# Shaping an antibody Fv against a thioredoxin-like protein

The target was a thioredoxin-like fold domain-containing protein from an Oscillospiraceae bacterium, and the sequence used may be one domain of it.

Target: MKKLKVFILKNCPYCIRAIAYINELVKENSAYADIEVEYIDERKDSAIADKYDYFYVPSFYIEEKKVFEGAIDKDGVRKILDKFI

Its site combined aromatic, charged and aliphatic side chains, spread over helices and loops. The binder was an antibody Fv.

Starting design: VH: EVQLQESGPSLVKPSQTLSLTCSVTGDSVSNIDWSWIRKFPGNKLEYMGYILTSGLSRYHPSLKSRISITRDTSKNQYYLQLNSVTTEDTATYYCASFDLDVWGAGTTVTVSS VL: DIVLTQSPATLSVTPGDSVSLSCRASQSIYNYLHWYQQKSHESPRLLIKYASTLVSGIPSRFSGSGSGTDFTLSINSVETEDFGMYFCQQAAARPPTFGGGTKLEIK

Co-folded model of the target and the binder:
């Protein structure tokens, strides 16, 4: 099963919005309901985060491959979730 | 009140390593996320990288092959190391908190033969 | 990443003039935009946070406006101490990034 990994920081406005967009989109479309989303906080989960090469948050990974990095809107999040269906 | 002070050389030769120290007072260096910022002669500011309270460091993609940001809790300091400098690295270097609410005074580094 | 474009690059004025400096973001940063002043040989000084909130101790002749992608710093009746560089900085995505700056200089 493919996971979506999302690297974040607490108090990052675009991170907070990205999480909200994922939750909204999963509610709006049952095709996304089975996507496993793992949130990795760079402060709390630093040992995991250290294995990945990014600079901006949020950063999105599918199968160890970065698919998006930085500020993202709801449509951008939808396009990422569409990769799972 | 947190205060920051940069220290290090003012002149570095091309191909050498630039090493700067930020001395932190008013809180432990391990309690706050820190950054290094530089201002080029043309007044452009660059957010070079950061070190989080966890010890994780992240670096601007243009620098990541030659930059290191570390800290030493026992000395209450954090550090910038920039390898293989060129004249394009001539800048004023600032230590600052991650969110830029506290800045050091800045230290000017010239890279010249 | 979010690109901030400041204009004009240089603004030459006489003390007493009123001026406006522009900062445009490549995508919406809502109100997460801060303005800094930097004089020669000094660290940046925060003037305005969250687009329009004047920082304590900053003269009331400074004001900020805008949201989304278009932001303005206004200085009503420029004083001689106001000459220097002005930067916008986004706080919506981490880490922060800066605009290219506007130089405010004496005519």
């Amino acid at each position: 099963m493919k996971k979506l990994k999302v690297f974040i920081l607490k108090n990052c406005p675009y991170c907070i919005r990205a999480i909200a967009y994922i939750n909204e989109l999963v509610k709006e479309n049952s095709a996304y309901a089975d996507i496993e989303v793992e949130y990795i906080d760079e402060r709390k989960d630093s040992a995991i985060a250290d294995k990945y090469d990014y600079f901006y948050v949020p950063s999105f990974y599918i199968e160890e491959k970065k698919v998006f990095e930085g500020a993202i809107d709801k449509d951008g999040v939808r396009k990422i979730l569409d990769k799972f269906i | 009140e947190v205060q920051l002070q940069e220290s290090g050389p003012s002149l570095v030769k091309p191909s050498q390593t630039l090493s700067l120290t930020c001395s932190v007072t008013g809180d432990s260096v391990s309690n706050i996320d820190w950054s290094w910022i530089r201002k080029f002669p043309g007044n452009k500011l660059e957010y070079m990288g950061y070190i989080l309270t966890s010890g994780l460091s992240r670096y601007h993609p243009s620098l990541k092959s030659r930059i290191s940001i570390t800290r030493d809790t026992s000395k209450n300091q954090y550090y910038l190391q920039l390898n293989s400098v060129t004249t394009e690295d001539t800048a004023t270097y600032y230590c600052a908190s991650f969110d830029l609410d506290v800045w050091g005074a800045g230290t000017t580094v010239t890279v010249s033969s | 990443d979010i690109v901030l474009t400041q204009s004009p690059a240089t603004l030459s004025v006489t003390p007493g003039d009123s001026v406006s400096l522009s900062c445009r973001a490549s995508q919406s940063i809502y109100n997460y935009l801060h303005w800094y002043q930097q004089k020669s040989h000094e660290s940046p000084r925060l003037l305005i946070k969250y687009a329009s909130t004047l920082v304590s101790g900053i003269p009331s002749r400074f004001s900020g406006s805008g949201s989304g992608t278009d932001f303005t710093l206004s200085i009503n009746s420029v004083e001689t101490e106001d000459f220097g560089m002005y930067f916008c900085q986004q706080a919506a995505a981490r880490p922060p990034t800066f605009g290219g700056g506007t130089k405010l200089e004496i005519k």

All structures and outcomes here came from computer prediction, and none was confirmed by experiment. Numbering is sequential along each chain. Binder residues are labelled VH or VL, and unlabelled residues belong to the target.

Initially, VH faced Glu42, Arg43 and the stretch from Ala49 to Phe55, while VL reached Pro13, Tyr14, Arg17 and Tyr56. Each variant was made from, and compared with, the best design so far, called the incumbent.

## 1. VH Leu52Phe, VH Leu56Ile and VL Tyr30Arg

VH Leu52 had packed against Glu42 and Arg43, and VH Leu56 against Glu42 and Asp50. VL Tyr30 had touched Tyr14 and hydrogen-bonded to Arg17. Computed binding went down, and the complex could not be placed reliably. An arginine facing Arg17 may have been repelled, though the VH replacements could also have contributed.

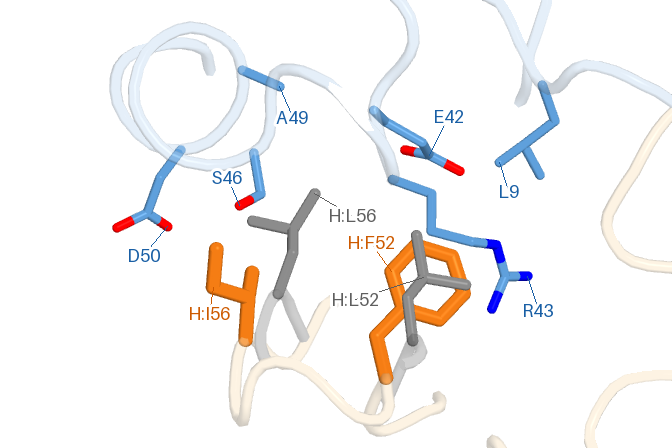
VH Leu52Phe and Leu56Ile near Glu42, Arg43 and Asp50, with old side chains gray, new ones orange and target residues blue. Throughout, dashed lines are the polar contacts of just the one model drawn; some don't hold up in repeat predictions, and the text doesn't count them.

## 2. VH Arg58Leu and VL Tyr30Met

VH Arg58 had formed a salt bridge with Glu42 and hydrogen bonds to Tyr54 and the backbone of Ala49 and Tyr52. VL Tyr30 had bonded to Arg17. This pair lowered computed binding and left the pose uncertain. Leucine has neither charge nor side-chain donors, so the arginine's lost network was a likely cause.

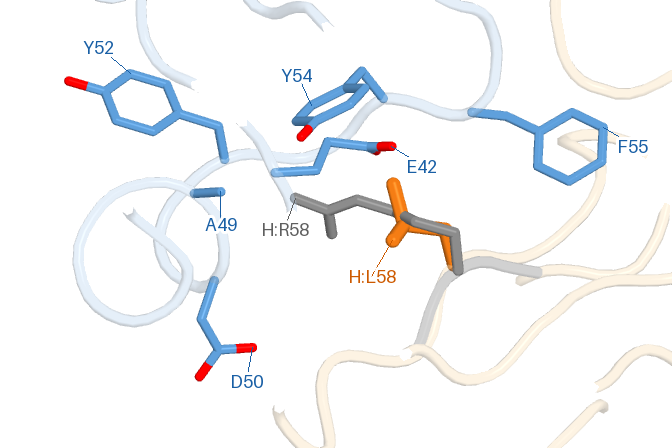
VH Arg58Leu near Glu42, Ala49, Tyr52 and Tyr54.

## 3. VL Ser28Lys and VL Pro95Leu

VL Ser28 had made a backbone hydrogen bond to Tyr14, and VL Pro95 had rested on Phe55 and Tyr56. Computed binding fell sharply, with no dependable pose. Proline both restrains a loop and stacks well on aromatic rings, and leucine may have preserved neither role.

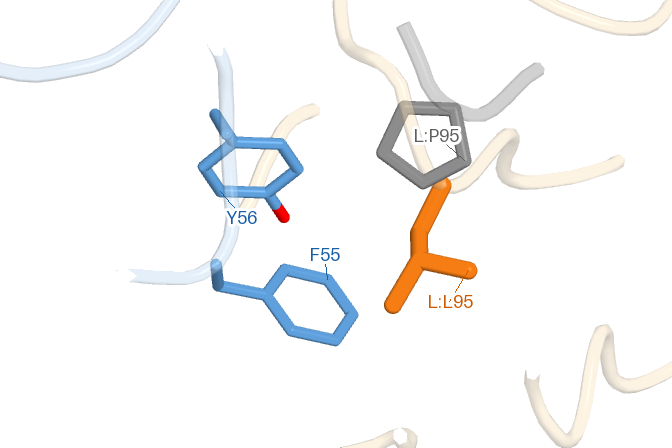
VL Pro95Leu beside Phe55 and Tyr56.

## 4. VH Thr53Tyr, VH Tyr59His, VL Ser28Arg and VL Pro95Val

VH Thr53 and VH Tyr59 had only grazed Arg43 and Phe55, respectively, while VL Ser28 and VL Pro95 held the aromatic partners just described. The variant's computed binding went down. Its placement was unreliable, and blame could not be divided among four replacements.

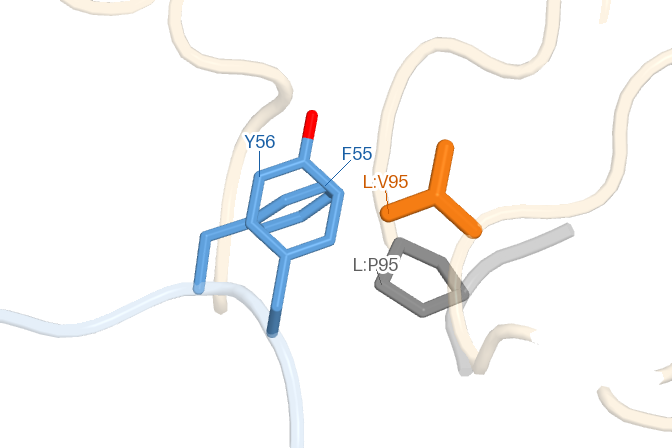
VL Pro95Val beside Phe55 and Tyr56.

## 5. VL Ala92Thr and VL Pro95Val

VL Ala92 had packed on Tyr14 and shared a backbone hydrogen bond with it, and VL Pro95 lay on Phe55 and Tyr56. Computed binding dropped, again without a trustworthy pose. Two β-branched residues may have distorted CDR-L3. Losing the proline was common to three setbacks, although it was never tested alone.

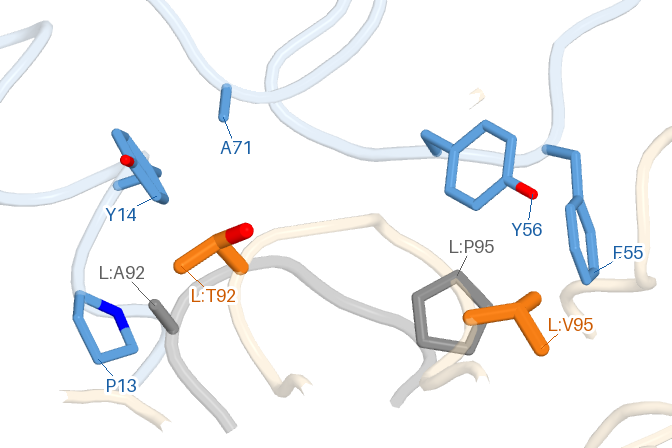
VL Ala92Thr and Pro95Val near Tyr14, Phe55 and Tyr56, with the variant laid onto the earlier design's pose.

## 6. VH Leu52Met, VL Ala92Gln and VL Thr97Tyr

VH Leu52 had lain against Glu42 and Arg43, VL Ala92 against Tyr14, and VL Thr97 at the fringe of Tyr56. Down went computed binding, and no clear arrangement emerged. Glutamine may have crowded a spot where the two backbones approached closely.

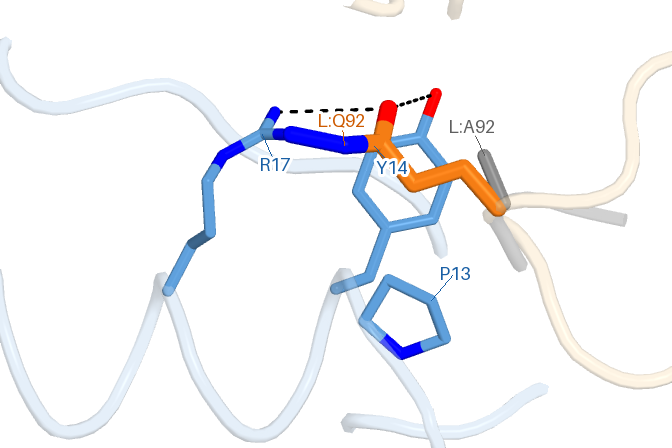
VL Ala92Gln near Pro13, Tyr14 and Arg17.

## 7. VH Ser57Thr and VL Ala93Leu

VH Ser57 had no lasting target contact, and VL Ala93 had touched only Tyr14. Computed binding went up, making this variant the incumbent. VL Leu93 reached Tyr56, Gly70 and Ala71 as well as Tyr14, while VH Thr57 remained out of contact. The larger nonpolar side chain probably filled spare room, although the pair was not separated. The gain came despite VH Arg58 losing its salt bridge to Glu42.

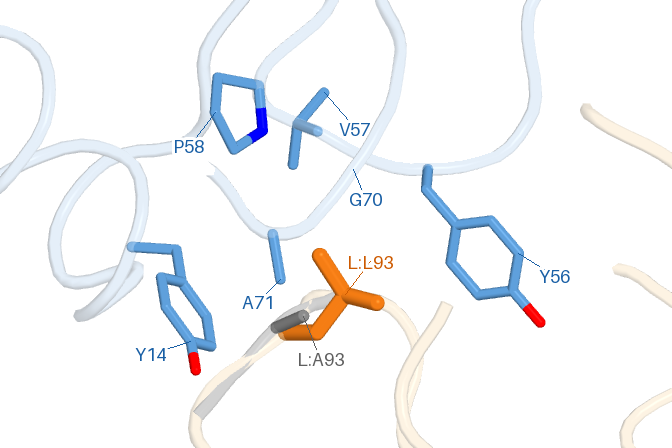
VL Ala93Leu among Tyr14, Tyr56, Gly70 and Ala71.

## 8. VH Ile32Leu and VL Val55Glu

Neither original residue had engaged the target steadily. Computed binding stayed about level, and the incumbent was retained. The new side chains also made no steady contact, which plausibly explained why even an added charge mattered little.

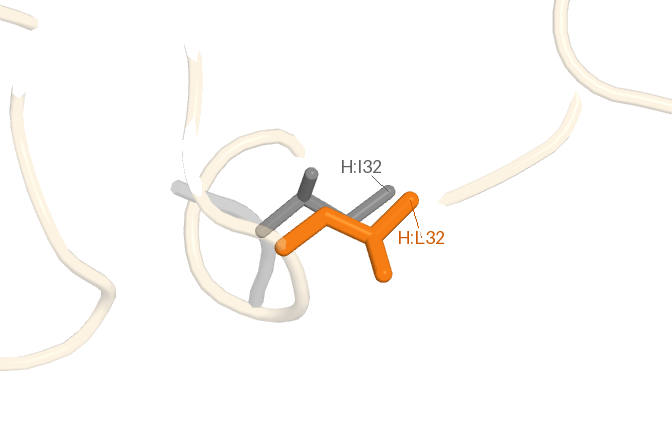
VH Ile32Leu, with no target residue close enough to draw.

## 9. VH Phe98Val and VL Gln27Val

VH Phe98 had packed on Leu9, while VL Gln27 now only brushed Tyr14 and Ala71. Computed binding rose, and both replacements were carried forward. VH Val98 lost touch with the target, and VL Val27 stayed marginal, so their own contacts did not explain the rise. Elsewhere, VL Tyr30 regained Tyr14 and VL Arg94 regained Leu9, suggesting a small resettling.

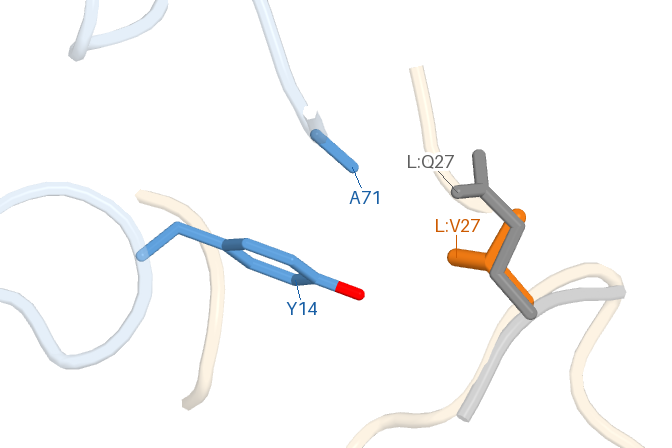
VL Gln27Val near Tyr14 and Ala71.

## 10. VH Asp33Ser and VL Tyr30Phe

VH Asp33 had formed a salt bridge with Arg43, and VL Tyr30 had combined ring packing with a hydrogen bond to Arg17. The result was lower computed binding. VH Ser33 made no steady contact, and VL Phe30 kept the packing on Tyr14 and Arg17 without the bond. Either lost polar link to an arginine could have been responsible.

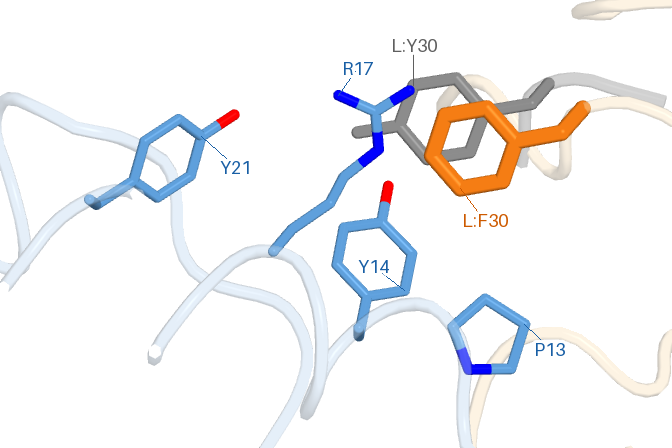
VL Tyr30Phe near Pro13, Tyr14 and Arg17.

## 11. VH Asn31Asp, VH Leu52Ser, VH Thr53Val and VH Val98Phe

Of these four residues, only VH Leu52 had touched the target steadily, at Glu42 and Arg43. Computed binding climbed, and the variant became the incumbent. The restored VH Phe98 now packed on Arg43, the other three made no steady contact, and VH Arg58 recovered its salt bridge with Glu42. The smaller VH Ser52 may have let these charged residues settle differently, but no replacement could be credited alone.

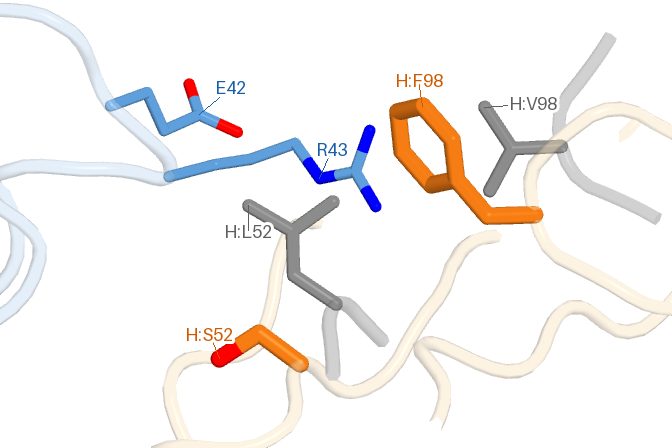
VH Leu52Ser and Val98Phe near Glu42 and Arg43.

## 12. VH Phe98Leu, VL Ser28Ala, VL Tyr50Phe and VL Leu93Phe

VH Phe98 had packed on Arg43, and VL Tyr50 had skimmed Asn11. VL Ser28 had hydrogen-bonded to Tyr14, on which VL Leu93 packed. Computed binding went down steeply. VL Phe93 touched Pro13 and Tyr14, but the other three new residues held no steady contact. VL Tyr30 also lost Tyr14 and VL Ala92 lost Pro13, so the bulkier ring may have displaced its neighbours.

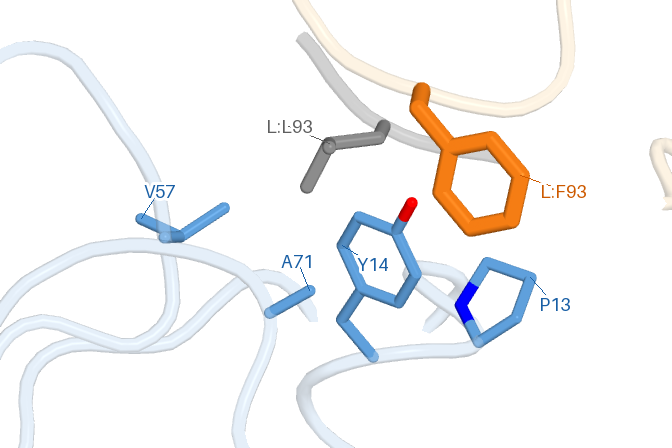
VL Leu93Phe near Pro13, Tyr14, Val57 and Ala71.

## 13. VH Leu56Phe, VH Phe98Trp, VL Val27Gln and VL Leu93Ala

VH Leu56 had nestled among Glu42, Ser46, Ala49 and Asp50, and VH Phe98 lay on Arg43. Tyr14 was packed against VL Leu93 and grazed by VL Val27. A large fall in computed binding followed. VH Phe56 kept only Asp50, and VH Trp98 scarcely met Arg43, suggesting that the larger rings fitted poorly. The two VL reversions still reached Tyr14 but undid parts of earlier gains.

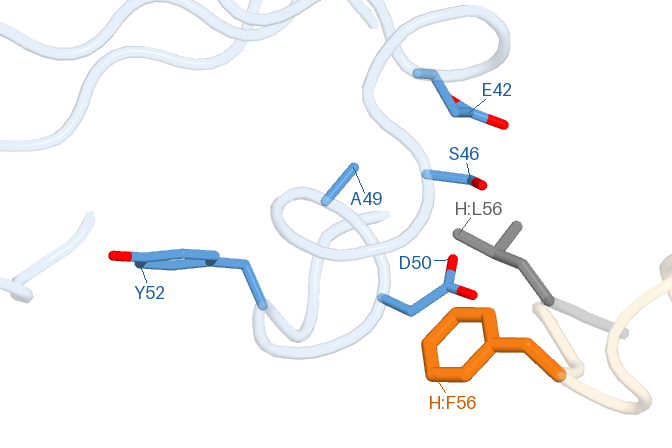
VH Leu56Phe near Glu42, Ser46, Ala49 and Asp50.

## 14. VH Arg58Phe and VL Leu93Ile

VH Arg58 had bridged to Glu42, bonded to the backbone of Ala49, Tyr52 and Tyr54, and packed on Tyr54 and Phe55. VL Leu93 had rested on Tyr14. Computed binding plunged, and the pose became uncertain. Phenylalanine could offer packing but none of the polar bonds, probably the greater disturbance.

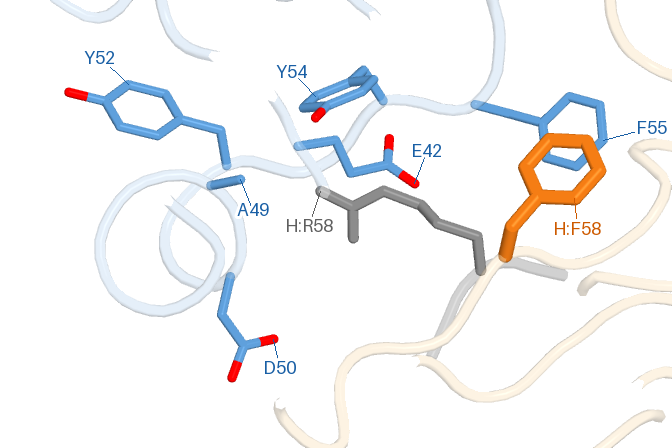
VH Arg58Phe near Glu42, Tyr52, Tyr54 and Phe55, with the variant laid onto the earlier design's pose.

## 15. VH Tyr50Ile and VL Tyr50Arg

VH Tyr50 had hydrogen-bonded to Glu42, whereas VL Tyr50 lay just within reach of Asn11. Together the replacements drove computed binding far down. Neither new residue contacted the target steadily, and VL Ala92 lost Pro13. Removing the hydroxyl that met Glu42 was a plausible cause, though the added charge may also have mattered.

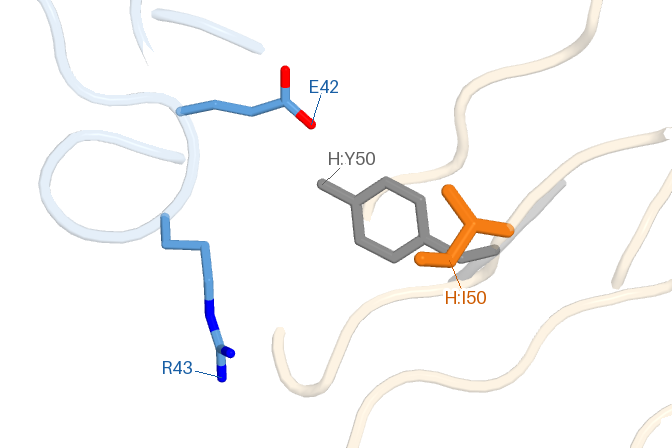
VH Tyr50Ile near Glu42 and Arg43.

## 16. VH Arg58Lys and VL Tyr30Asp

VH Arg58 had held Glu42 and three backbone sites, while VL Tyr30 had packed on Pro13 and Tyr14 and bonded to Arg17. Computed binding declined. VH Lys58 kept the backbone bonds to Tyr52 and Tyr54 but lost Ala49 and the salt bridge. VL Asp30 gained a salt bridge with Arg17 but gave up the ring packing. Suitable charges apparently could not replace arginine's broad guanidinium group and tyrosine's surface.

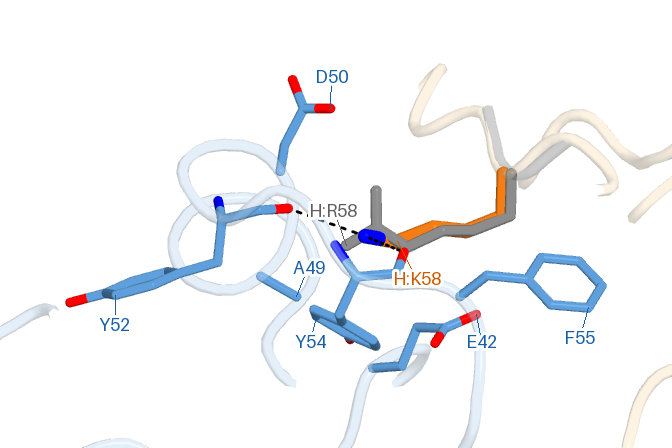
VH Arg58Lys near Glu42, Ala49, Tyr52 and Tyr54.

## 17. VH Val29Ser, VH Ile32Leu and VH Trp34Leu

None of these CDR-H1 residues had made steady target contact. Computed binding went up, and all three replacements entered the incumbent. They too stayed clear of the target, but VH Phe98 added packing on Leu9. Any effect was presumably indirect, perhaps through the support of neighbouring loops. VH Ile32Leu had already appeared in variant 8 without evident benefit.

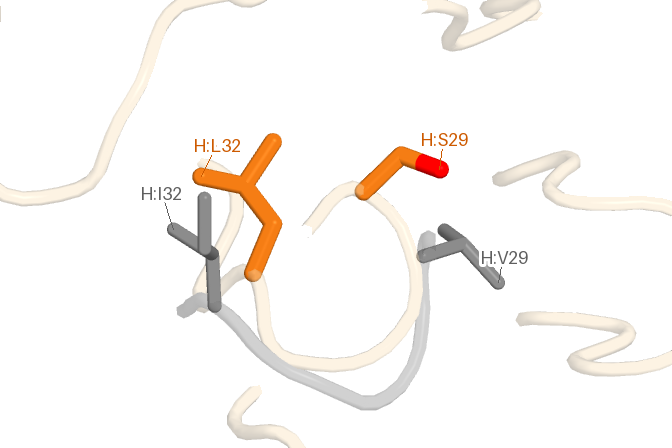
VH Val29Ser and Ile32Leu, with the old binder laid onto the new pose and no target residue close enough to draw.

## 18. VH Leu56Asn, VH Phe98Tyr, VL Ala92Ser and VL Leu93Val

VH Leu56 had packed on Glu42, Ser46, Ala49 and Asp50, and VH Phe98 on Leu9 and Arg43. VL Ala92 had touched Pro13, and VL Leu93 Tyr14. Computed binding fell heavily. VH Asn56 retained only Asp50, VH Tyr98 lost Leu9, and VL Ser92 made only glancing contacts, although VL Val93 met both Pro13 and Tyr14. VH Tyr50 also lost its bond to Glu42. Three more polar side chains had probably loosened close nonpolar packing.

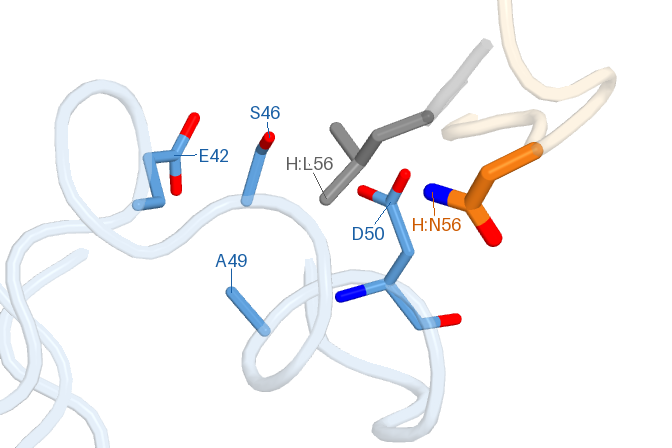
VH Leu56Asn near Glu42, Ser46, Ala49 and Asp50.

## The resulting design

Variant 17 was the best overall, with a confidently predicted interface and computed binding far above that of the start. It carried Val29Ser, Asn31Asp, Ile32Leu, Trp34Leu, Leu52Ser, Thr53Val and Ser57Thr in VH, and Gln27Val and Ala93Leu in VL.

Final design: VH: EVQLQESGPSLVKPSQTLSLTCSVTGDSSSDLDLSWIRKFPGNKLEYMGYISVSGLTRYHPSLKSRISITRDTSKNQYYLQLNSVTTEDTATYYCASFDLDVWGAGTTVTVSS VL: DIVLTQSPATLSVTPGDSVSLSCRASVSIYNYLHWYQQKSHESPRLLIKYASTLVSGIPSRFSGSGSGTDFTLSINSVETEDFGMYFCQQAALRPPTFGGGTKLEIK

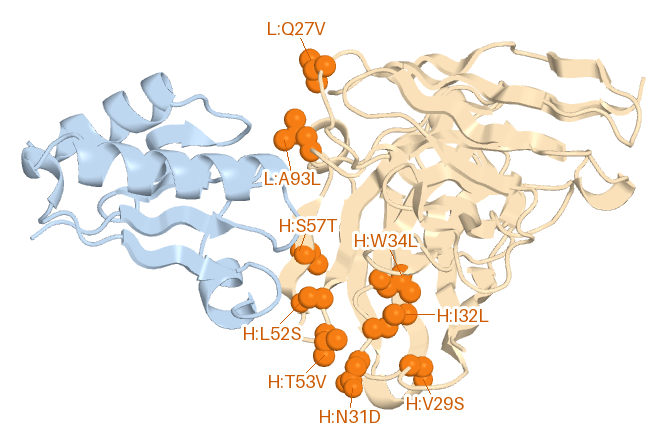
The final complex, with the target pale blue, the binder pale orange and side chains that differ from the start as orange spheres.

## What the predictions favored

Because replacements always came in groups, these preferences are inferences. Around Glu42, the predictions favored arginine at VH 58, which also bonded to the target backbone, and tyrosine at VH 50. VL Arg94 added another salt bridge there in the final model. Arg43 suited an acid at VH 33 and phenylalanine at VH 98, although valine had served there in one improved variant. Leucine at VH 56 fitted beside Ser46 and Ala49.

Around Pro13, Tyr14 and Arg17, the favored residues were all in VL: serine at 28, tyrosine at 30, a small alanine at 92 and leucine at 93. Phe55 and Tyr56 suited the proline rings of VL Pro95 and VH Pro61.

The predictions argued against stripping polar partners from Glu42 and Arg43, replacing VL Pro95, enlarging VL Ala92, or putting bulkier or polar side chains at VH 56. They favored keeping these close-fitting contacts while varying the supporting residues around them.